Side-chain replacements in a minibinder for Mucispirillum hydrogenase 1 maturation protease

The starting design is an 80-residue minibinder that lays the face of a beta sheet against helices and a loop of its target, the hydrogenase 1 maturation protease from Mucispirillum. Nothing here is measured at the bench: the structures and all effects on binding are a model's predictions.

Target sequence: MKKIIVMGVGNYILSDEGVGIHVIKELEKMQWPENVEIYDCGTTGILSFHKFVEADILIAVDAIALKEEPGTIKVYNKDDIMLSRVPMKISPHQIGFQETLFQAELHSHAPEVVTLIGVVPESYAAGTELSECIAEKLPEIIEITAQYINRYIEEYKVC

Starting design: SPLLRFLRRALRRLLAILGFPDAPDLPIADPNEGTVQAPDGTTITYRAFEDADGDYRANFKAESPDGRIRYYKFIEYVPR

On the binder's second strand, Arg47 lies along target Leu83, Ser84 and Arg85 and hydrogen-bonds to the Ser84 backbone, while Phe49 rests on the same serine. Ala52, in a binder loop, touches target Ile90. On the third strand, Asn59 meets target Leu83 and hydrogen-bonds to Ser84 and the Met82 backbone, and Lys61 forms a salt bridge with target Asp79. On the fourth, Tyr71 hydrogen-bonds to that aspartate and touches target Met82 and Glu105, while Lys73 pairs with target Glu99 and leans on Phe102.

1. Tyrosine in place of binder Lys73 ranks about level with the starting design. The salt bridge to target Glu99 disappears, and the tyrosine keeps the contact with Phe102. This suggests that the bridge contributes little overall, or that the ring makes up for its loss. The starting design remains the current lead.

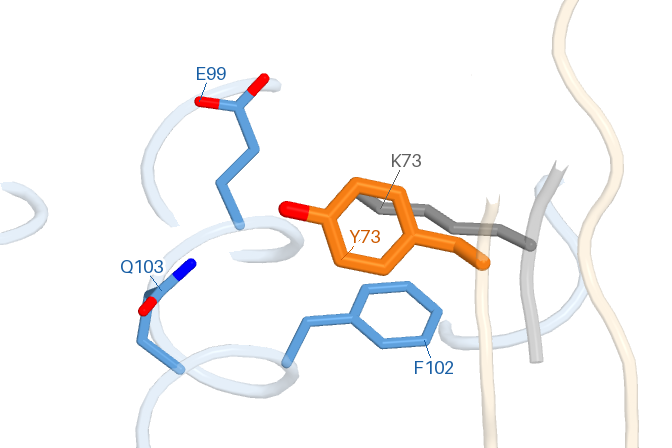
Tyrosine (orange) in place of binder Lys73 (gray), with target Glu99, Phe102 and Gln103 in blue. These views use one predicted model apiece and draw its polar contacts as dashes; the text counts only contacts that most of the models share.

2. With glutamate in place of binder Lys73, the candidate ranks higher. The side chain still lies against target Phe102, but the salt bridge with Glu99 gives way to a close approach of negative charges. That would ordinarily be unfavorable, so these contacts do not explain the gain. Glu73 is carried forward in the current lead.

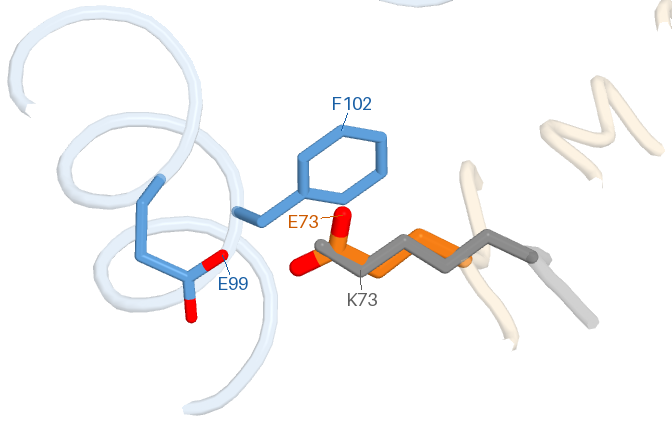
Glutamate in place of binder Lys73, beside target Glu99 and Phe102.

3. Methionine in place of binder Tyr71 makes the design far less likely to bind, by the model. In the current lead, the tyrosine sits against target Lys78 and Met82 and hydrogen-bonds to Asp79. With methionine, the binder cannot be placed reliably on the target. A flexible, nonpolar chain offers neither the ring nor its hydroxyl, and either loss could be responsible.

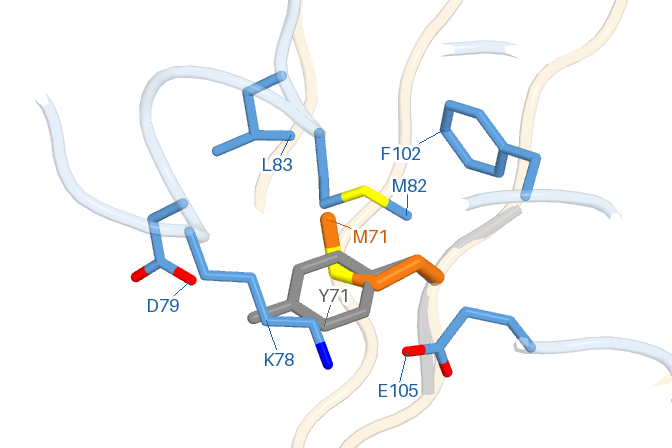
Methionine in place of binder Tyr71, overlaid on the earlier pose near target Lys78, Asp79 and Met82.

4. The candidate with asparagine in place of binder Arg47 ranks far lower. Arginine touches target Leu83 and Ser84 and hydrogen-bonds to the Ser84 backbone, whereas the candidate yields no trustworthy arrangement of the complex. Asparagine can also donate a hydrogen bond, but it is probably too short to reach this loop.

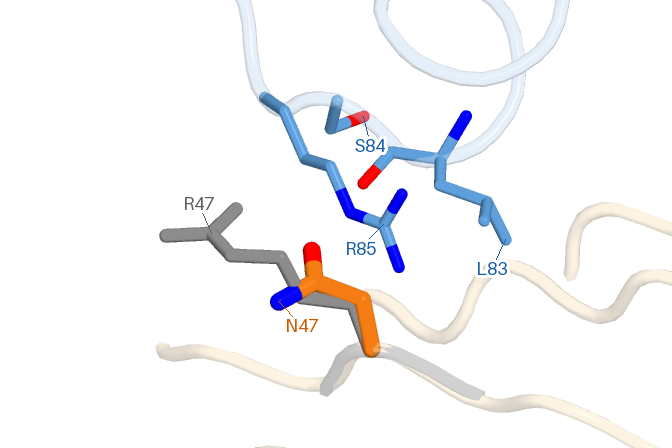
Asparagine in place of binder Arg47, overlaid on the earlier pose with target Leu83, Ser84 and Arg85.

5. Tyrosine in place of binder Asn59 gives a design that is more likely to bind, by the model. The asparagine touches target Met82 and Leu83 and hydrogen-bonds to Ser84. Tyrosine gives up that bond, stays in contact with all of these residues, and extends to Gln98 and Phe102. The larger ring plausibly helps by covering the nonpolar surface formed by Met82, Leu83 and Phe102. The current lead now carries Tyr59 and Glu73.

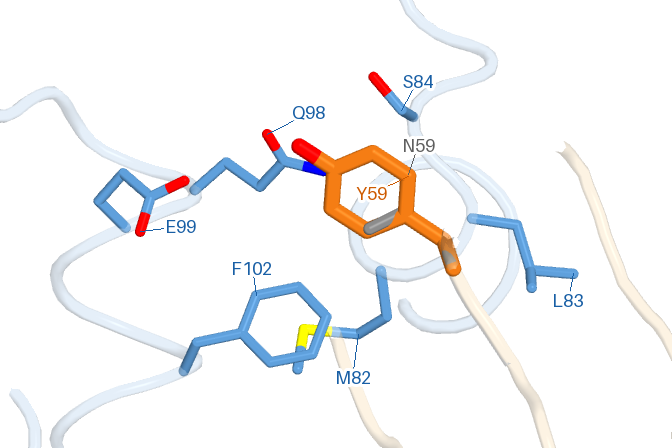
Tyrosine in place of binder Asn59, among target Met82, Leu83, Ser84, Gln98 and Phe102.

6. Leucine in place of binder Arg47 ranks far below the current lead. The hydrogen bond to the backbone of target Ser84 is lost, the leucine only grazes Leu83, Ser84 and Arg85, and the binder moves on the target. A hydrocarbon side chain cannot make that bond, which may be what holds this part of the sheet in position.

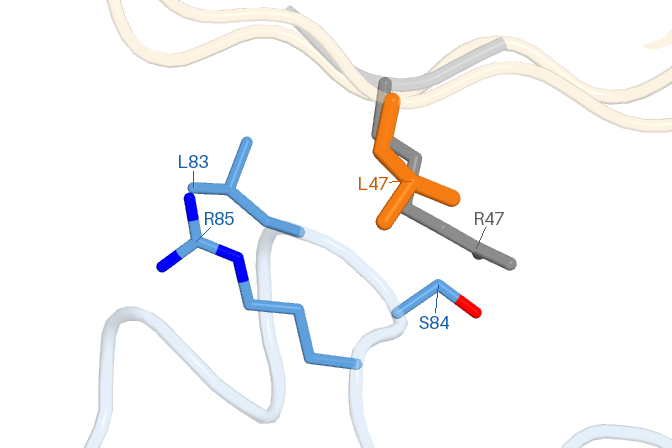
Leucine in place of binder Arg47, with target Leu83, Ser84 and Arg85.

7. With phenylalanine in place of binder Tyr71, the model finds binding much less likely. Tyrosine hydrogen-bonds to target Asp79 and nestles against it, Lys78, Met82 and Phe102. Phenylalanine keeps no consistent contact, and binder Glu73 also ceases to sit near target Glu99. Since only a hydroxyl is removed, the bond to Asp79 appears to secure the ring, a reading that also fits the methionine result.

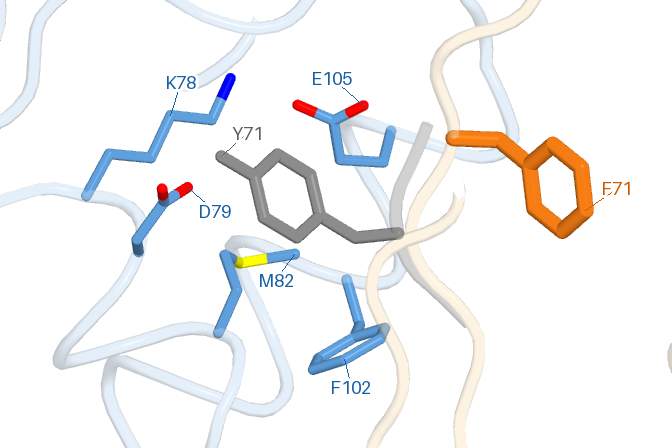
Phenylalanine in place of binder Tyr71, with target Lys78, Asp79, Met82 and Phe102.

8. Glutamate in place of binder Tyr59 sends the ranking far lower. The tyrosine spans target Met82, Leu83, Ser84, Gln98 and Phe102, while the glutamate candidate has no dependable predicted placement. A likely cause is the cost of burying a charge on a largely nonpolar patch, where neutral asparagine is tolerated and tyrosine does better.

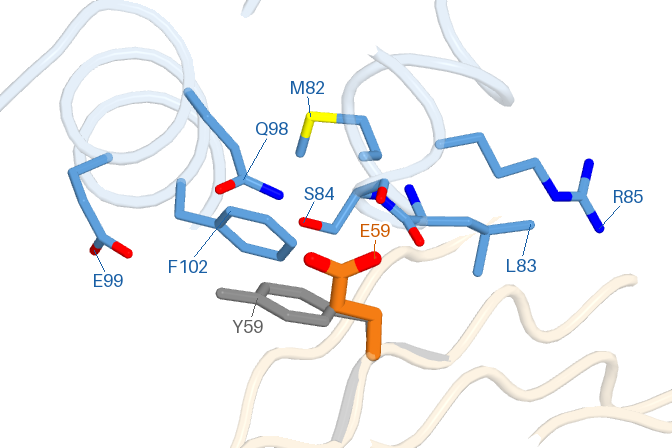
Glutamate in place of binder Tyr59, overlaid on the earlier pose among target Met82, Leu83, Ser84, Gln98 and Phe102.

9. Threonine in place of binder Lys61 leaves the candidate far less likely to bind, by the model. Lysine lies against target Asp79 and forms a salt bridge with it. With threonine, the model cannot settle on a complex. This residue generally suits a beta strand, but it is short and uncharged, so the missing bridge is a reasonable suspect.

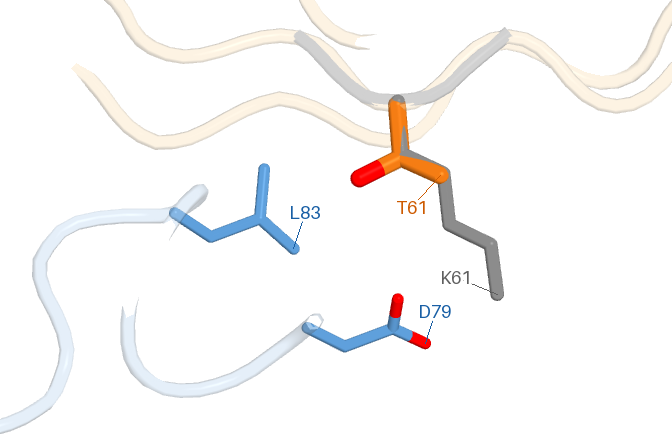
Threonine in place of binder Lys61, overlaid on the earlier pose with target Asp79 and Leu83.

10. Putting leucine in place of binder Lys61 also ranks far lower. The charge that pairs with target Asp79 is gone, and the binder's position again becomes uncertain. Leucine offers more nonpolar surface than threonine, but that apparently cannot stand in for the ion pair, even with target Leu83 nearby.

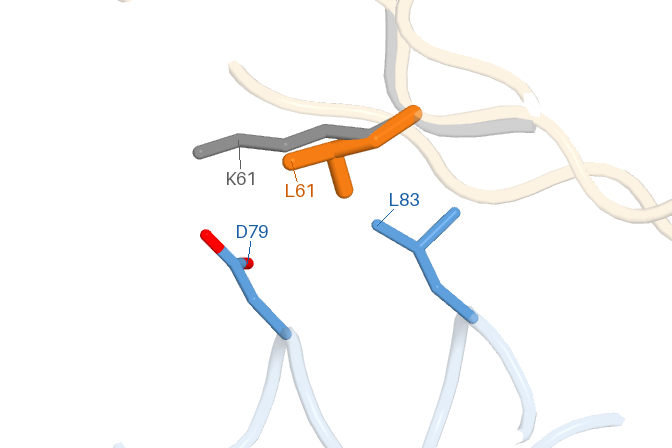
Leucine in place of binder Lys61, superimposed on the earlier pose beside target Asp79 and Leu83.

11. For glutamine in place of binder Lys61, predicted binding is again much less likely. No credible complex replaces the one in which lysine bridges to target Asp79. Glutamine is fairly long and can donate hydrogen bonds, so this result, alongside threonine and leucine, points to positive charge as the property that matters.

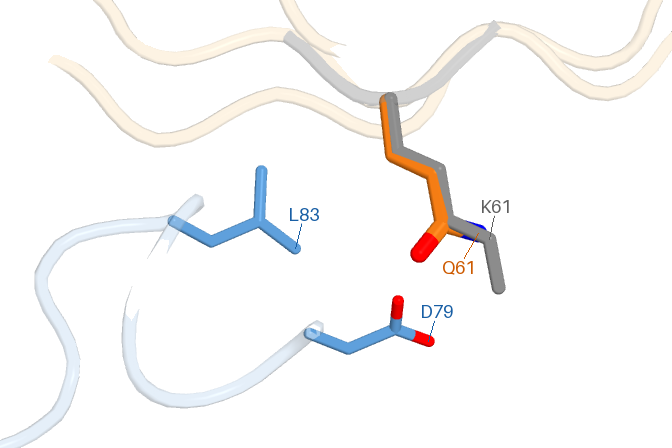
Glutamine in place of binder Lys61, drawn on the earlier pose with target Asp79 and Leu83.

12. Glutamate in place of binder Asp53 leaves the ranking essentially unchanged. The aspartate, in a loop, only brushes target Pro92, and the glutamate makes no lasting contact. The position seems peripheral enough that a longer side chain of the same charge hardly matters. The current lead keeps Asp53.

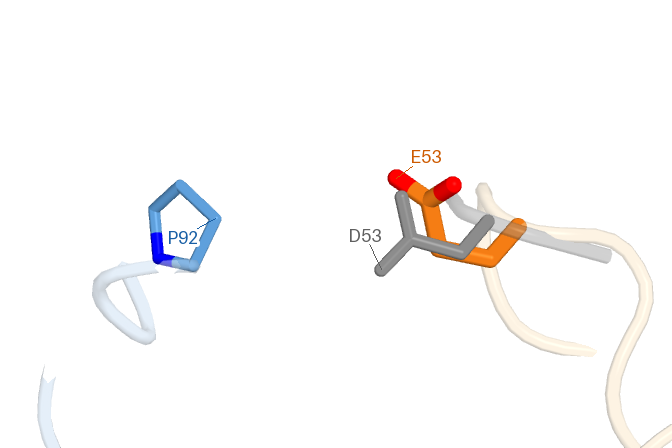
Glutamate in place of binder Asp53, with target Pro92.

13. A candidate with leucine in place of binder Glu73 ranks far lower. Glutamate rests on target Phe102 close to Glu99, whereas leucine scarcely reaches Phe102. Along the same strand, binder Tyr71 loses its hydrogen bond to target Asp79 and its contacts with Lys78 and Met82, and binder Tyr72 takes them over. The fourth strand seems to rearrange, which may outweigh any benefit of removing the like-charge pairing.

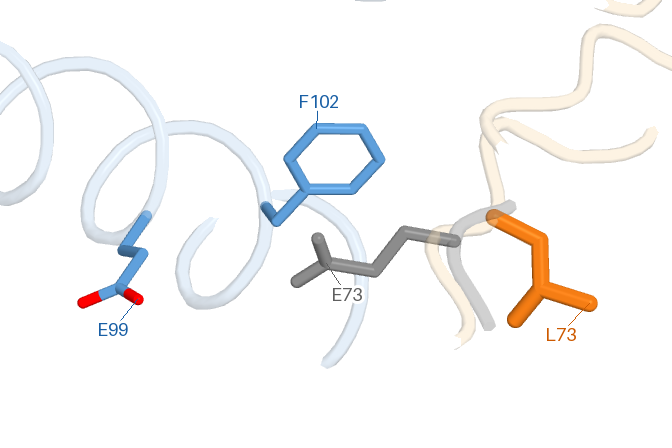
Leucine in place of binder Glu73, with target Glu99 and Phe102.

14. Proline in place of binder Arg47 is far less likely to give binding, by the model. It touches target Leu83, but the hydrogen bond to the Ser84 backbone is absent and the binder sits differently. Proline may also distort the strand, although the asparagine and leucine results suggest that losing the long hydrogen-bond donor is damaging enough.

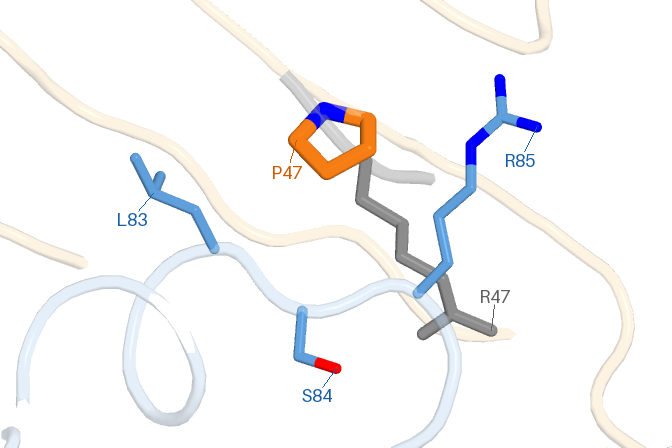
Proline in place of binder Arg47, with target Leu83, Ser84 and Arg85.

15. With aspartate in place of binder Glu73, the candidate ranks about even with the current lead. The shorter acid keeps the contact with target Phe102 and no longer lies close to Glu99. Relieving that approach brings no clear gain, so the repulsion may be mild. Glu73 stays.

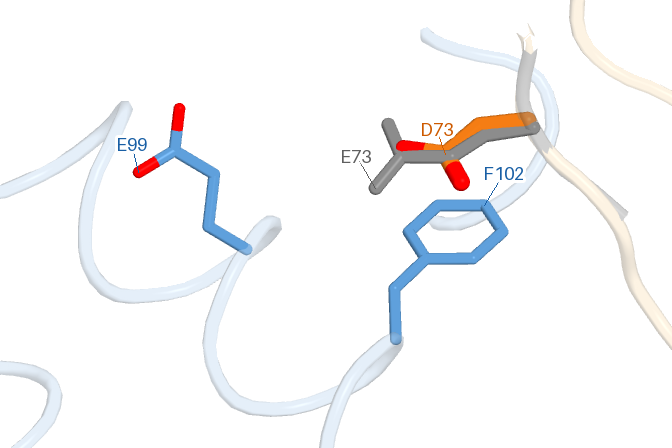
Aspartate in place of binder Glu73, with target Glu99 and Phe102.

16. Phenylalanine in place of binder Glu73 ranks much lower. Where glutamate lies against target Phe102, the new ring makes only a glancing contact, and binder Phe74 now meets Phe102. As with leucine, binder Tyr71 loses target Lys78, Asp79 and Met82, with binder Tyr72 picking up the Asp79 hydrogen bond and the Met82 contact. A purely nonpolar residue at position 73 appears to change how this strand faces the target.

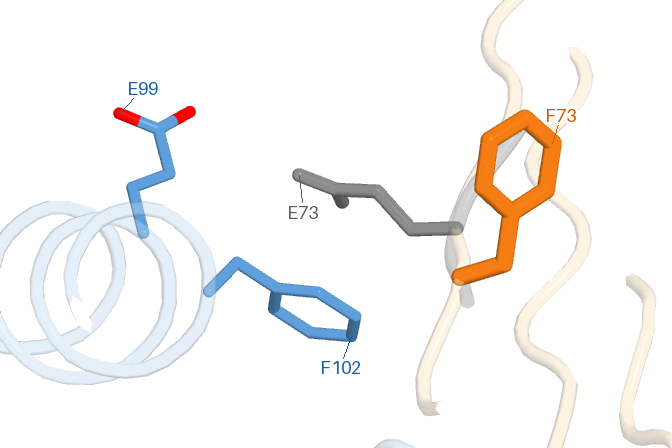
Phenylalanine in place of binder Glu73, with target Glu99 and Phe102.

17. Arginine in place of binder Lys61 leaves the design about as likely to bind, by the model. Like lysine, it lies against target Asp79 and forms the salt bridge. Given how poorly the neutral replacements fare, this supports the inference that a long, positively charged side chain is needed, with either shape acceptable. The current lead retains Lys61.

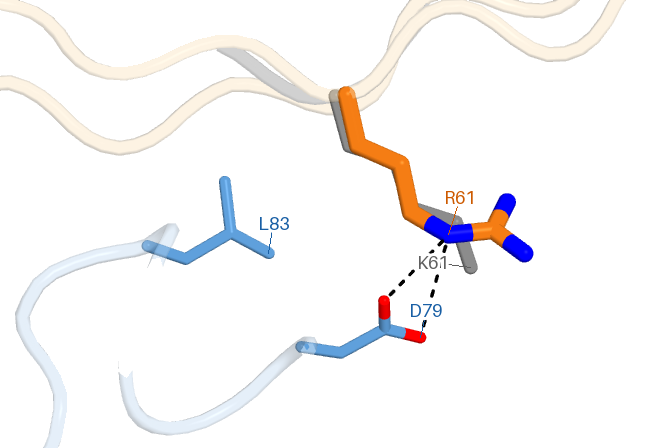
Arginine in place of binder Lys61, with target Asp79 and Leu83.

18. Serine in place of binder Arg57 ranks lower. In the current lead, this third-strand arginine forms a salt bridge with target Glu99, while the small, neutral serine has no persistent contact. The bridge probably contributes, though its loss costs less than losing the one to target Asp79. Arg57 is kept.

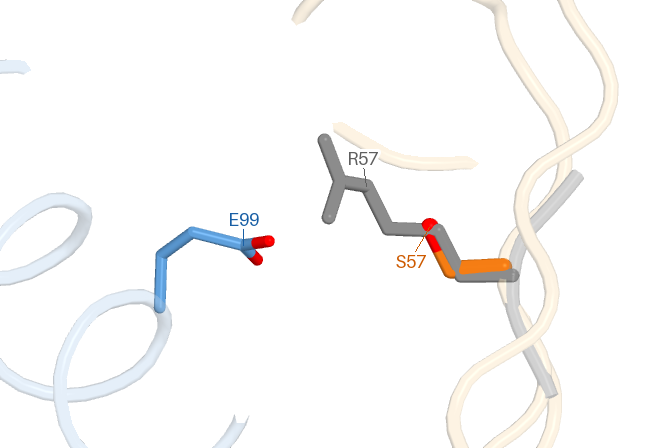
Serine in place of binder Arg57, with target Glu99.

The best design overall is candidate 5, which carries glutamate in place of Lys73 and tyrosine in place of Asn59. It ranks far higher than the starting design, and its interface is predicted with confidence.

Final design: SPLLRFLRRALRRLLAILGFPDAPDLPIADPNEGTVQAPDGTTITYRAFEDADGDYRAYFKAESPDGRIRYYEFIEYVPR

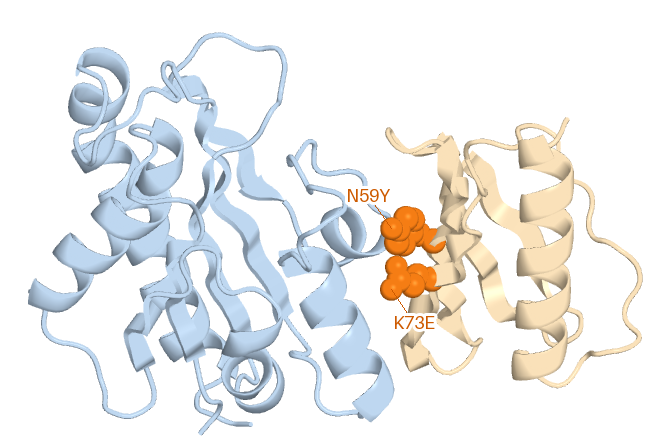
The whole final complex, with the target pale blue, the binder pale orange and the replaced side chains, Tyr59 and Glu73, as orange spheres.

The predictions favor a binder that engages target Asp79 with both a positive charge and a hydroxyl: lysine or arginine at binder position 61, and tyrosine at 71. They favor arginine at 47, reaching the backbone of target Ser84, and tyrosine at 59, covering the patch around target Met82, Leu83 and Phe102. Arginine at 57 appears to add support by pairing with target Glu99. At 73, glutamate and aspartate do best among the residues tried, for reasons their direct contacts leave unclear. Binder Phe49 also rests on target Ser84, but its importance is untested.

By the same predictions, the things to avoid are a neutral residue at 61, loss of the hydroxyl at 71, a shorter side chain at 47 or 57, a negative charge at 59, and a purely nonpolar residue at 73, which seems to dislodge binder Tyr71 from target Asp79.